# Minibinder swaps against a TSP type-1 domain

The target was a TSP type-1 domain of mouse thrombospondin type-1 domain-containing protein 7B.

Target sequence: SYRWKPQKWSSCILVPESIRQGRTGTSEACGKGLQTRAVSCISDDNQSAEMTECLKQMNGMPPLVQECTIPCR

Starting binder: NRGKKMLIKHFKNFKIMIKGLIKVAKELGDEDTEEELEDLLDEVEDIIDELEDDDDFDKHFDKKVKIYHNDLKNIGKEIQELFEELHEEIKKKQ

The predicted pose of the binder on its target:
């Protein structure tokens, strides 16, 4: 059988409003953002498989995009 | 250019997923969805090329981050919608 294997989430990209906290070089950017990842289909042997095989198994694909937050302080 | 490099990585994530979905659409013979995915791939590749060629990214950081952040949100939504269309199509054939 086959399963979706999500990659690690890539870095949180802050929305512009969050980036404007503080000044260039002195700011500690924090707040809301977005992050993305790729997802692959693998077999039970952890071998790469075609995406179609995972789609056939009725299991939904893990999310590709999500909100993220970088804590302030 | 760390901010530019981060954005490129995110659009490359989308490129990987769109290429996979194109193969699915071709296997299913769904020419309309394939065309939508190919157009979306072209858009993502253009964005990556723009970012890679942008020597002035940091000079316009706030403006550029806003533009590309909107692109991430919108393109991500489109990928998810096209995935759901292909997923439902496979379900109907089962």
């Amino acid at each position: 059988s086959y399963r979706w294997k999500p990659q690690k989430w890539s870095s949180c990209i802050l929305v512009p409003e969050s980036i404007r906290q503080g000044r260039t070089g002195t700011s500690e950017a924090c707040g809301k953002g977005l992050q993305t990842r790729a997802v692959s289909c693998i077999s039970d042997d952890n071998q790469s498989a075609e995406m179609t095989e995972c789609l056939k198994q009725m299991n939904g694909m893990p999310p590709l995009v999500q909100e993220c937050t970088i804590p302030c302080r | 250019n760390r901010g530019k490099k981060m954005l490129i990585k995110h659009f490359k994530n989308f490129k990987i997923m769109i290429k996979g979905l194109i193969k699915v659409a071709k296997e299913l013979g769904d020419e309309d969805t394939e065309e939508e995915l190919e157009d979306l791939l072209d858009e993502v590749e253009d964005i990556i090329d723009e970012l890679e060629d942008d020597d002035d990214f940091d000079k316009h950081f706030d403006k550029k981050v806003k533009i590309y952040h909107n692109d991430l949100k919108n393109i991500g939504k489109e990928i998810q919608e096209l995935f759901e269309e292909l997923h439902e199509e496979i379900k109907k054939k089962q």

All structures and binding effects described here were predicted by computer, and none was measured experimentally.

## Helix 1 and the target segments around Ile13 and Thr36

The first mutant carried the binder swaps Met6Val, Asn13Tyr and Asp62Gln, and was predicted to bind far more weakly than the starting design. Binder Asn13 had hydrogen-bonded to target Ser10 and Thr36, while binder Met6 had rested against target Ser11 and Ile13. No reliable complex emerged, so the new contacts were unknown. A bulky tyrosine may have been unable to reproduce the short amide's bonds.

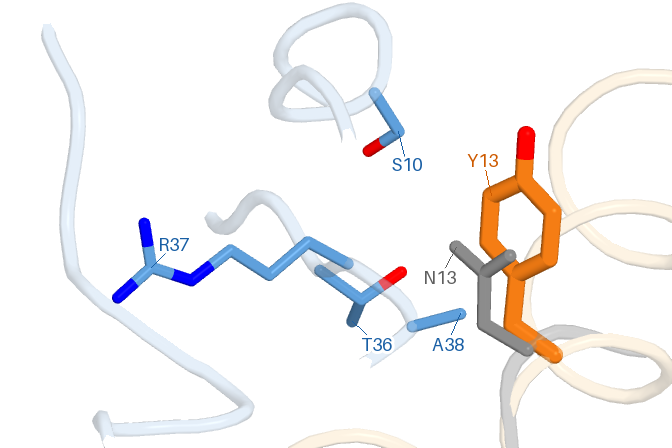
Asn13Tyr beside target Ser10, Thr36 and Arg37, with the old side chain gray, the new one orange and target residues blue. The close-ups each come from a single predicted structure, whose polar contacts are dashed; the text counts only contacts that most of the models share.

With His10Met, Phe61Tyr and Phe83Ala, predicted affinity rose, and this mutant became the running best. Binder Met10 gave up histidine's contacts with target Ser10 and Ser11 but reached Leu34, staying against Ile13, Gln35 and Thr36. A flexible nonpolar chain plausibly suited the target's isoleucine and leucine. Binder Tyr61 still met target Ile19, and binder Ala83 kept target Met61 while losing Trp4 and Leu55. No single swap could be credited.

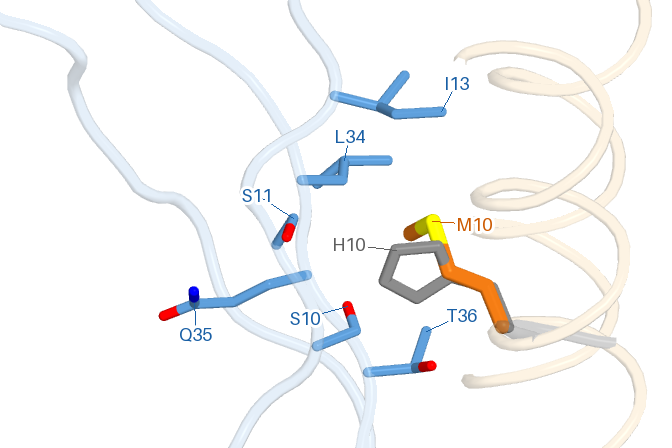
His10Met among target Ser10, Ile13, Leu34 and Thr36.

Val24Trp, Lys66Met and His69Val together came out far behind the running best in the prediction. Binder Val24 had nestled among target Met51, Thr52 and Leu55, where tryptophan may have been too large. Binder Lys66 had leaned on target Pro16, and binder His69 had bonded to the backbone of target Ile13 and Leu14. The mutant's placement was too uncertain to show what replaced these contacts.

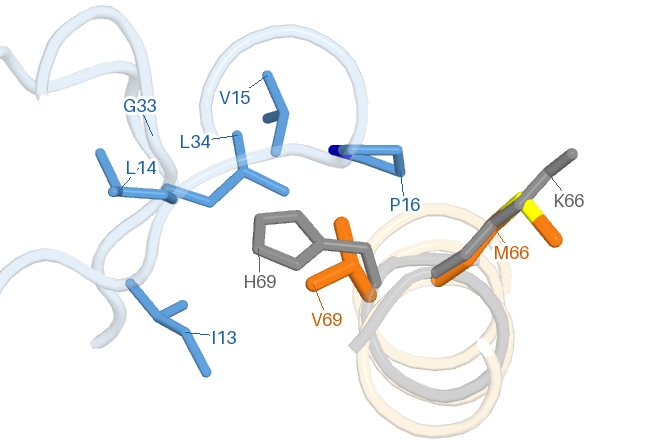
His69Val and Lys66Met near target Ile13, Leu14, Pro16 and Leu34.

Pairing Met17Leu with His87Ile was predicted to weaken binding greatly. Binder Met17 had spanned target Ala38, Val39 and Leu64, and binder His87 had hydrogen-bonded to the backbone of target Leu55. Leucine branches and reaches less far than methionine, and isoleucine's side chain cannot hydrogen-bond. Either could have mattered, but there was no dependable structure to check.

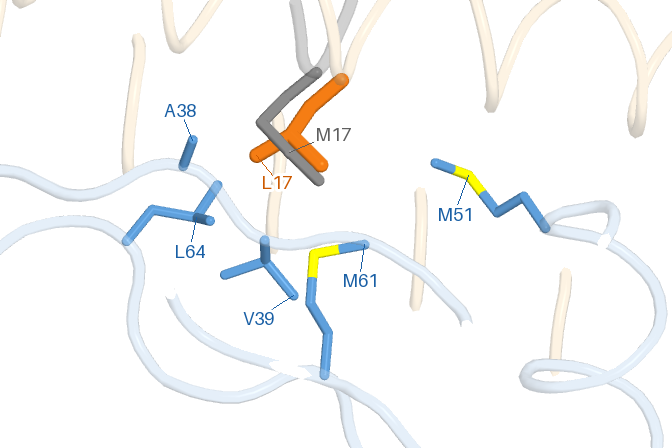
Met17Leu facing target Ala38, Val39 and Leu64.

For Met10Glu with Asp62Glu, predicted affinity fell steeply. Binder Glu10 touched and hydrogen-bonded to target Thr36 but no longer covered Ile13, Leu34 or Gln35, suggesting that a carboxylate was a poor match for this partly nonpolar patch. Binder Glu62 reached target Pro16 and formed a salt bridge with Arg20, which did not rescue the pair.

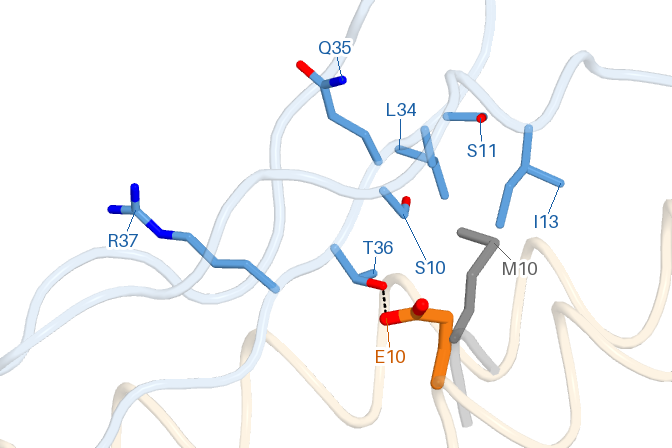
Met10Glu beside target Ile13, Leu34, Gln35 and Thr36.

The mutant with Phe14Tyr and Gln94Val was predicted to bind much more weakly. Binder Phe14 had lain against target Thr36 and Val65, whereas tyrosine kept only Thr36, perhaps because its hydroxyl was unwelcome beside the valine. Binder Met10 and Asn13 also each lost a hydrogen bond to target Thr36. At the binder's tip, Val94 lost glutamine's faint contact with target Lys56.

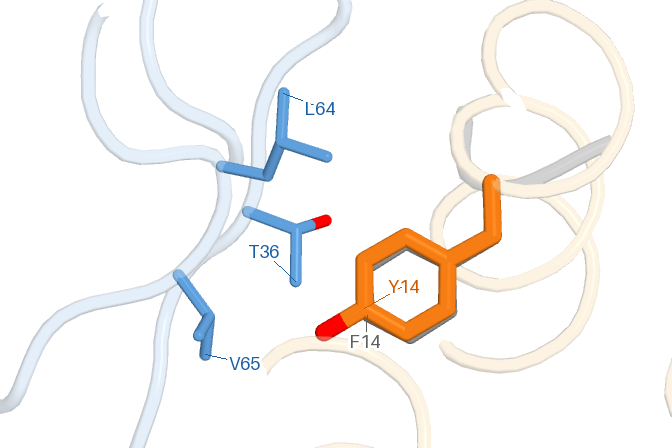
Phe14Tyr next to target Thr36, Leu64 and Val65.

## Binder positions 10 and 69 around target Leu34

Gly3Ala, Ile16Trp and His69Trp lowered predicted affinity. Binder Trp69 retained target Gly33, Leu34 and a backbone bond to Ile13, but lost histidine's contacts with Leu14 and Val15. Binder Trp16 extended beyond target Ala38 to Val39 and Ser40, while binder Ala3 made no lasting contact. Binder Met10 lost target Leu34 and Gln35, possibly displaced by the larger ring at 69.

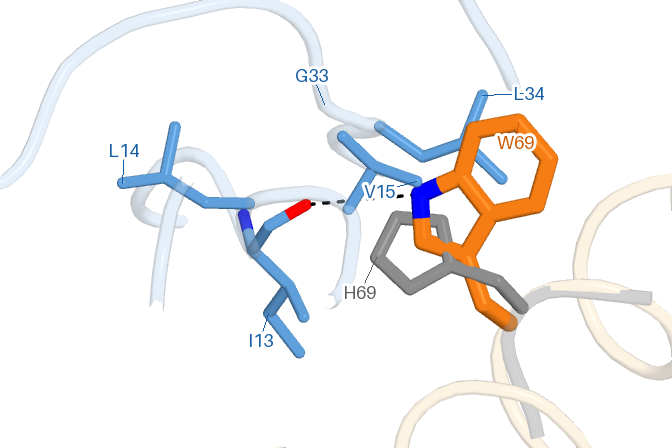
His69Trp alongside target Ile13, Leu14, Val15 and Leu34.

Met10Arg combined with His87Met was predicted to weaken binding sharply. Binder Arg10 hydrogen-bonded to target Ser10 and Ser11 and kept Ile13 and Thr36, but left Leu34 and Gln35. Binder Met87 exchanged a backbone bond for packing against target Leu55, Met58 and Gly60. Taken with the glutamate mutant, this suggested that neither charge suited binder position 10, although neither was tested alone.

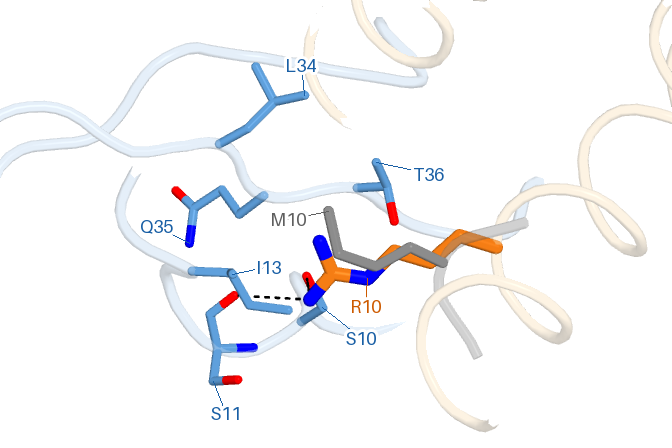
Met10Arg among target Ser10, Ser11, Ile13 and Thr36.

His69Gly and Ala83His left predicted affinity about level and were not kept. Binder Gly69 only grazed target Val15 and Leu34, giving up histidine's backbone bonds. Binder His83 added contact with target Gly60 and a bond to the backbone of Met61. Either gains offset losses, or binder His69 mattered less than its contacts implied.

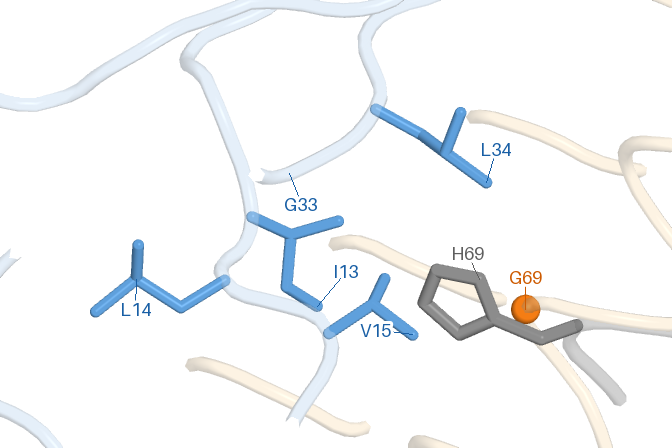
His69Gly near target Ile13, Leu14, Val15 and Leu34.

When Met10Gln accompanied His69Gly, predicted affinity decreased greatly. Binder Gln10 hydrogen-bonded to target Ser10 and Thr36 but did not reach Leu34 or Gln35, and binder Gly69 again made little contact. The previous mutant had tolerated that glycine, which pointed toward the loss of methionine as the cause, though binder His83 may have compensated there.

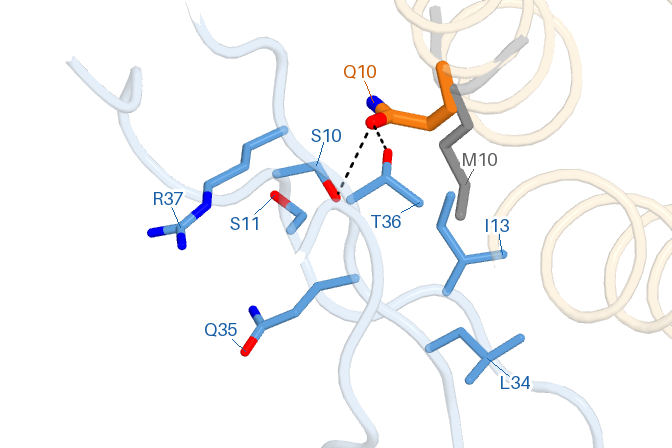
Met10Gln beside target Ser10, Ile13, Leu34 and Thr36.

## The target helix around Leu55 and the loop after it

Val24His with Asp62Leu came out far behind in the prediction. Binder His24 kept target Thr52 and Leu55 but lost Met51, as did binder Leu21. Binder Leu62 settled against target Pro16 and Ile19, which aspartate had only brushed. The larger, more polar ring at 24 probably fitted the target helix less well than compact valine.

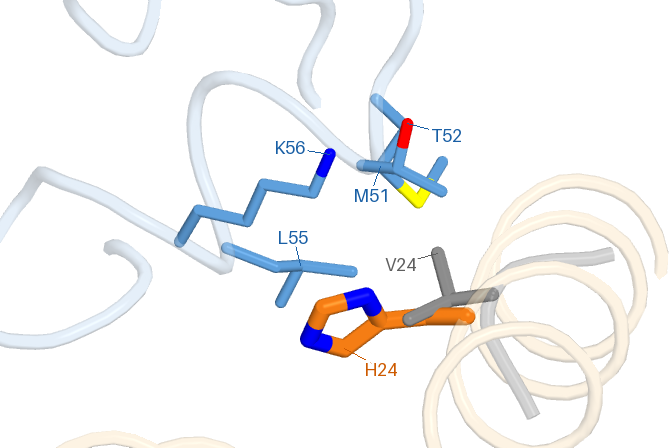
Val24His facing target Met51, Thr52 and Leu55.

Met17Gly, Ile79Trp and Ala83Arg brought a large fall in predicted affinity. Binder Met17 and Ile79 had both touched target Leu64, with binder Ala83 against target Met61. The swaps removed a side chain, added bulk and introduced charge at one nonpolar patch. Any of these might have disrupted it, and no trustworthy bound arrangement was available to separate them.

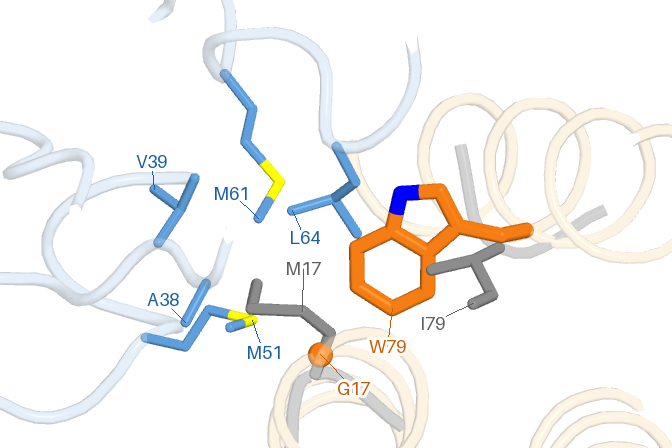
Met17Gly and Ile79Trp around target Val39, Met61 and Leu64.

Met6Ile and His87Gln were predicted to strengthen binding, and both entered the running best. Binder Ile6 touched target Ser11 and Ile13, just as methionine had. Binder Gln87 kept the backbone bond to target Leu55, packed against that residue, and added bonds to the backbone of Gln57 and Asn59. A flexible amide can both donate and accept hydrogen bonds along an exposed loop, making it the likelier contributor, though it was not tested alone.

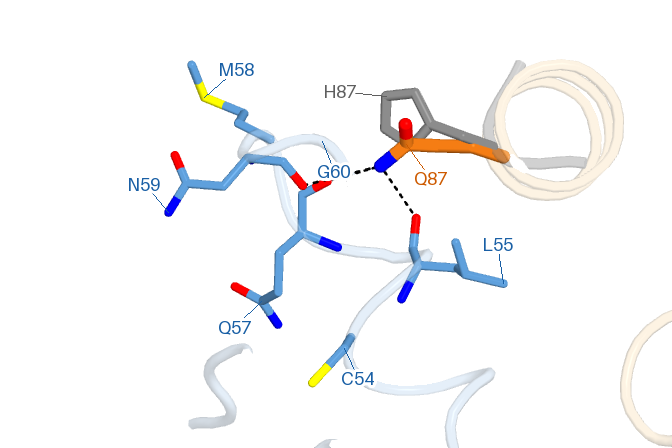
His87Gln beside target Leu55, Gln57 and Asn59.

With Lys23Glu, Gln80Asn and Gln87Asp, predicted affinity was essentially unchanged, and the running best stood. Binder Glu23 lost lysine's salt bridge to target Glu50. The binder's shorter Asn80 lost the backbone bond to target Met61, and its Asp87 lost those to target Leu55, Gln57 and Asn59. Helix 1 gained some packing, but the contacts did not clearly explain why these losses cost so little.

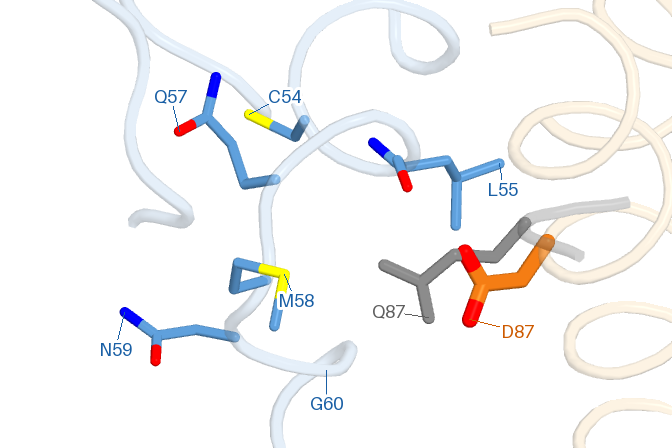
Gln87Asp near target Leu55, Gln57 and Asn59.

The Ile6Lys and Gln87Leu mutant was predicted to bind more weakly. Binder Lys6 still met target Ser11 and Ile13, while binder Leu87 touched target Leu55 without bonding to the loop. Aspartate had lost the same bonds with no net penalty, so their loss seemed an incomplete explanation. A charge beside target Ile13, or a nonpolar group beside exposed backbone, may have contributed.

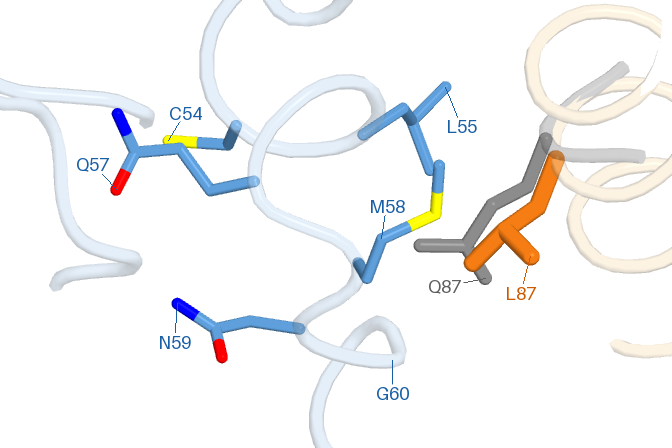
Gln87Leu alongside target Leu55, Gln57 and Asn59.

Lys73Val and Ile90Leu came out slightly ahead in the prediction and were carried forward. Binder Leu90 kept target Leu55 and Lys56 and also reached Thr52, whereas binder Val73 largely withdrew from lysine's contact with target Leu34. Leucine branches farther from the backbone than isoleucine and may have fitted the target helix a little better, but either swap could have supplied the small gain.

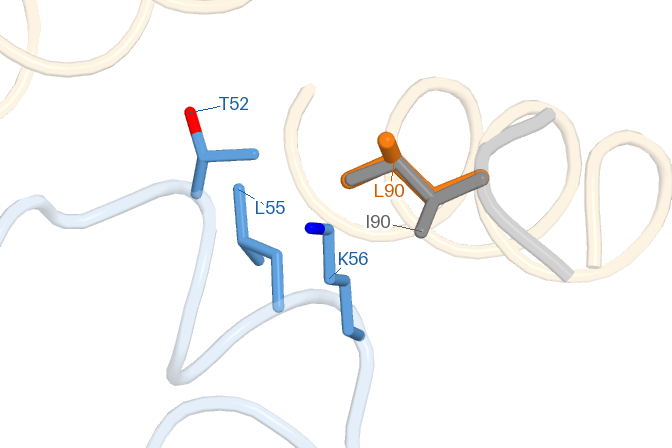
Ile90Leu against target Thr52, Leu55 and Lys56.

Ile16Lys together with Gln87His made no appreciable difference to predicted affinity, and neither was adopted. Binder Lys16 stayed on target Ala38 and added a hydrogen bond to Gln7. Binder His87 kept backbone bonds to target Leu55 and Gln57, lost the one to Asn59, and shifted its packing from Leu55 to Met58. These modest changes may have cancelled out.

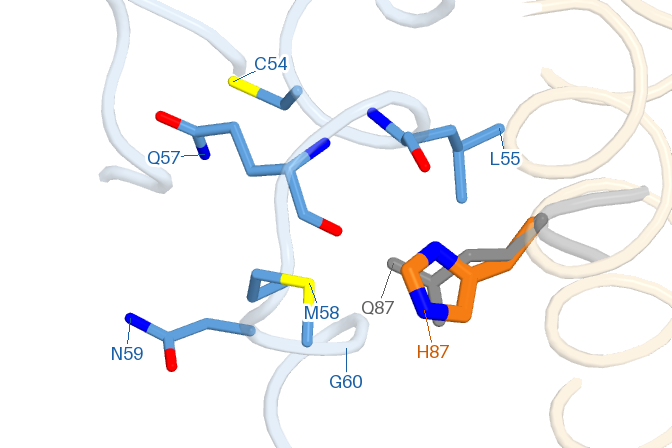
Gln87His beside target Leu55, Gln57, Met58 and Asn59.

After Ile6Tyr and Val24Phe, predicted affinity fell far below that of the running best. Binder Tyr6 kept target Ser11 and added Ile13. Binder Phe24 touched target Thr52 and Leu55 but lost Met51, as histidine had, and binder Met10 lost its backbone bond to target Thr36. Because phenylalanine is nonpolar, size seemed a better explanation than polarity for the results at position 24.

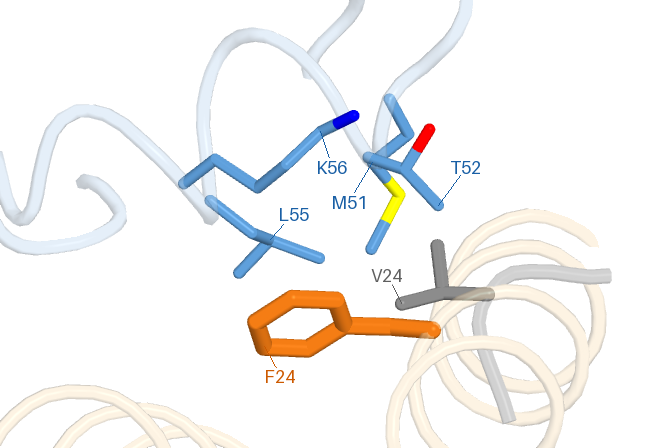
Val24Phe facing target Met51, Thr52 and Leu55.

## The interface as a whole

The best design overall carried Met6Ile, His10Met, Phe61Tyr, Lys73Val, Phe83Ala, His87Gln and Ile90Leu. It was predicted to bind far more tightly than the start, with a confidently modelled interface.

Final binder: NRGKKILIKMFKNFKIMIKGLIKVAKELGDEDTEEELEDLLDEVEDIIDELEDDDDFDKHYDKKVKIYHNDLVNIGKEIQELAEELQEELKKKQ

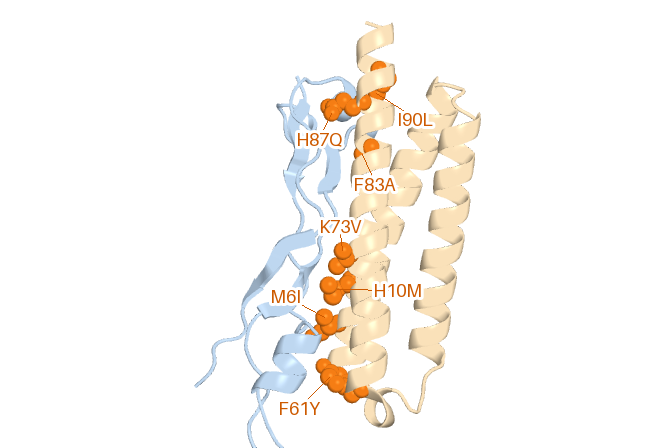
The whole final complex, with the target pale blue, the binder pale orange and side chains that differ from the start as orange spheres.

The predictions favored a largely nonpolar face on binder helix 1. It had flexible methionines at 10, against target Ile13 and Leu34, and at 17, against target Ala38, Val39 and Leu64. Phenylalanine at 14 met target Val65, and compact valine at 24 met target Met51 and Leu55. Among them, binder Asn13 supplied hydrogen bonds to target Thr36.

On binder helix 3, they favored aliphatic side chains at 79 and 90, facing target Leu64 and Leu55 respectively, and a polar one at 87, where glutamine bonded to the target loop's backbone. Binder positions 69 and 83 showed some latitude.

The changes to avoid, by these predictions, were charged or amide side chains at binder position 10, rings at 24, tyrosine at 13 or 14, shorter side chains at 17 and nonpolar ones at 87. Every mutant combined swaps, so these preferences remained inferences, best supported at 10 and 24, where different replacements told the same story.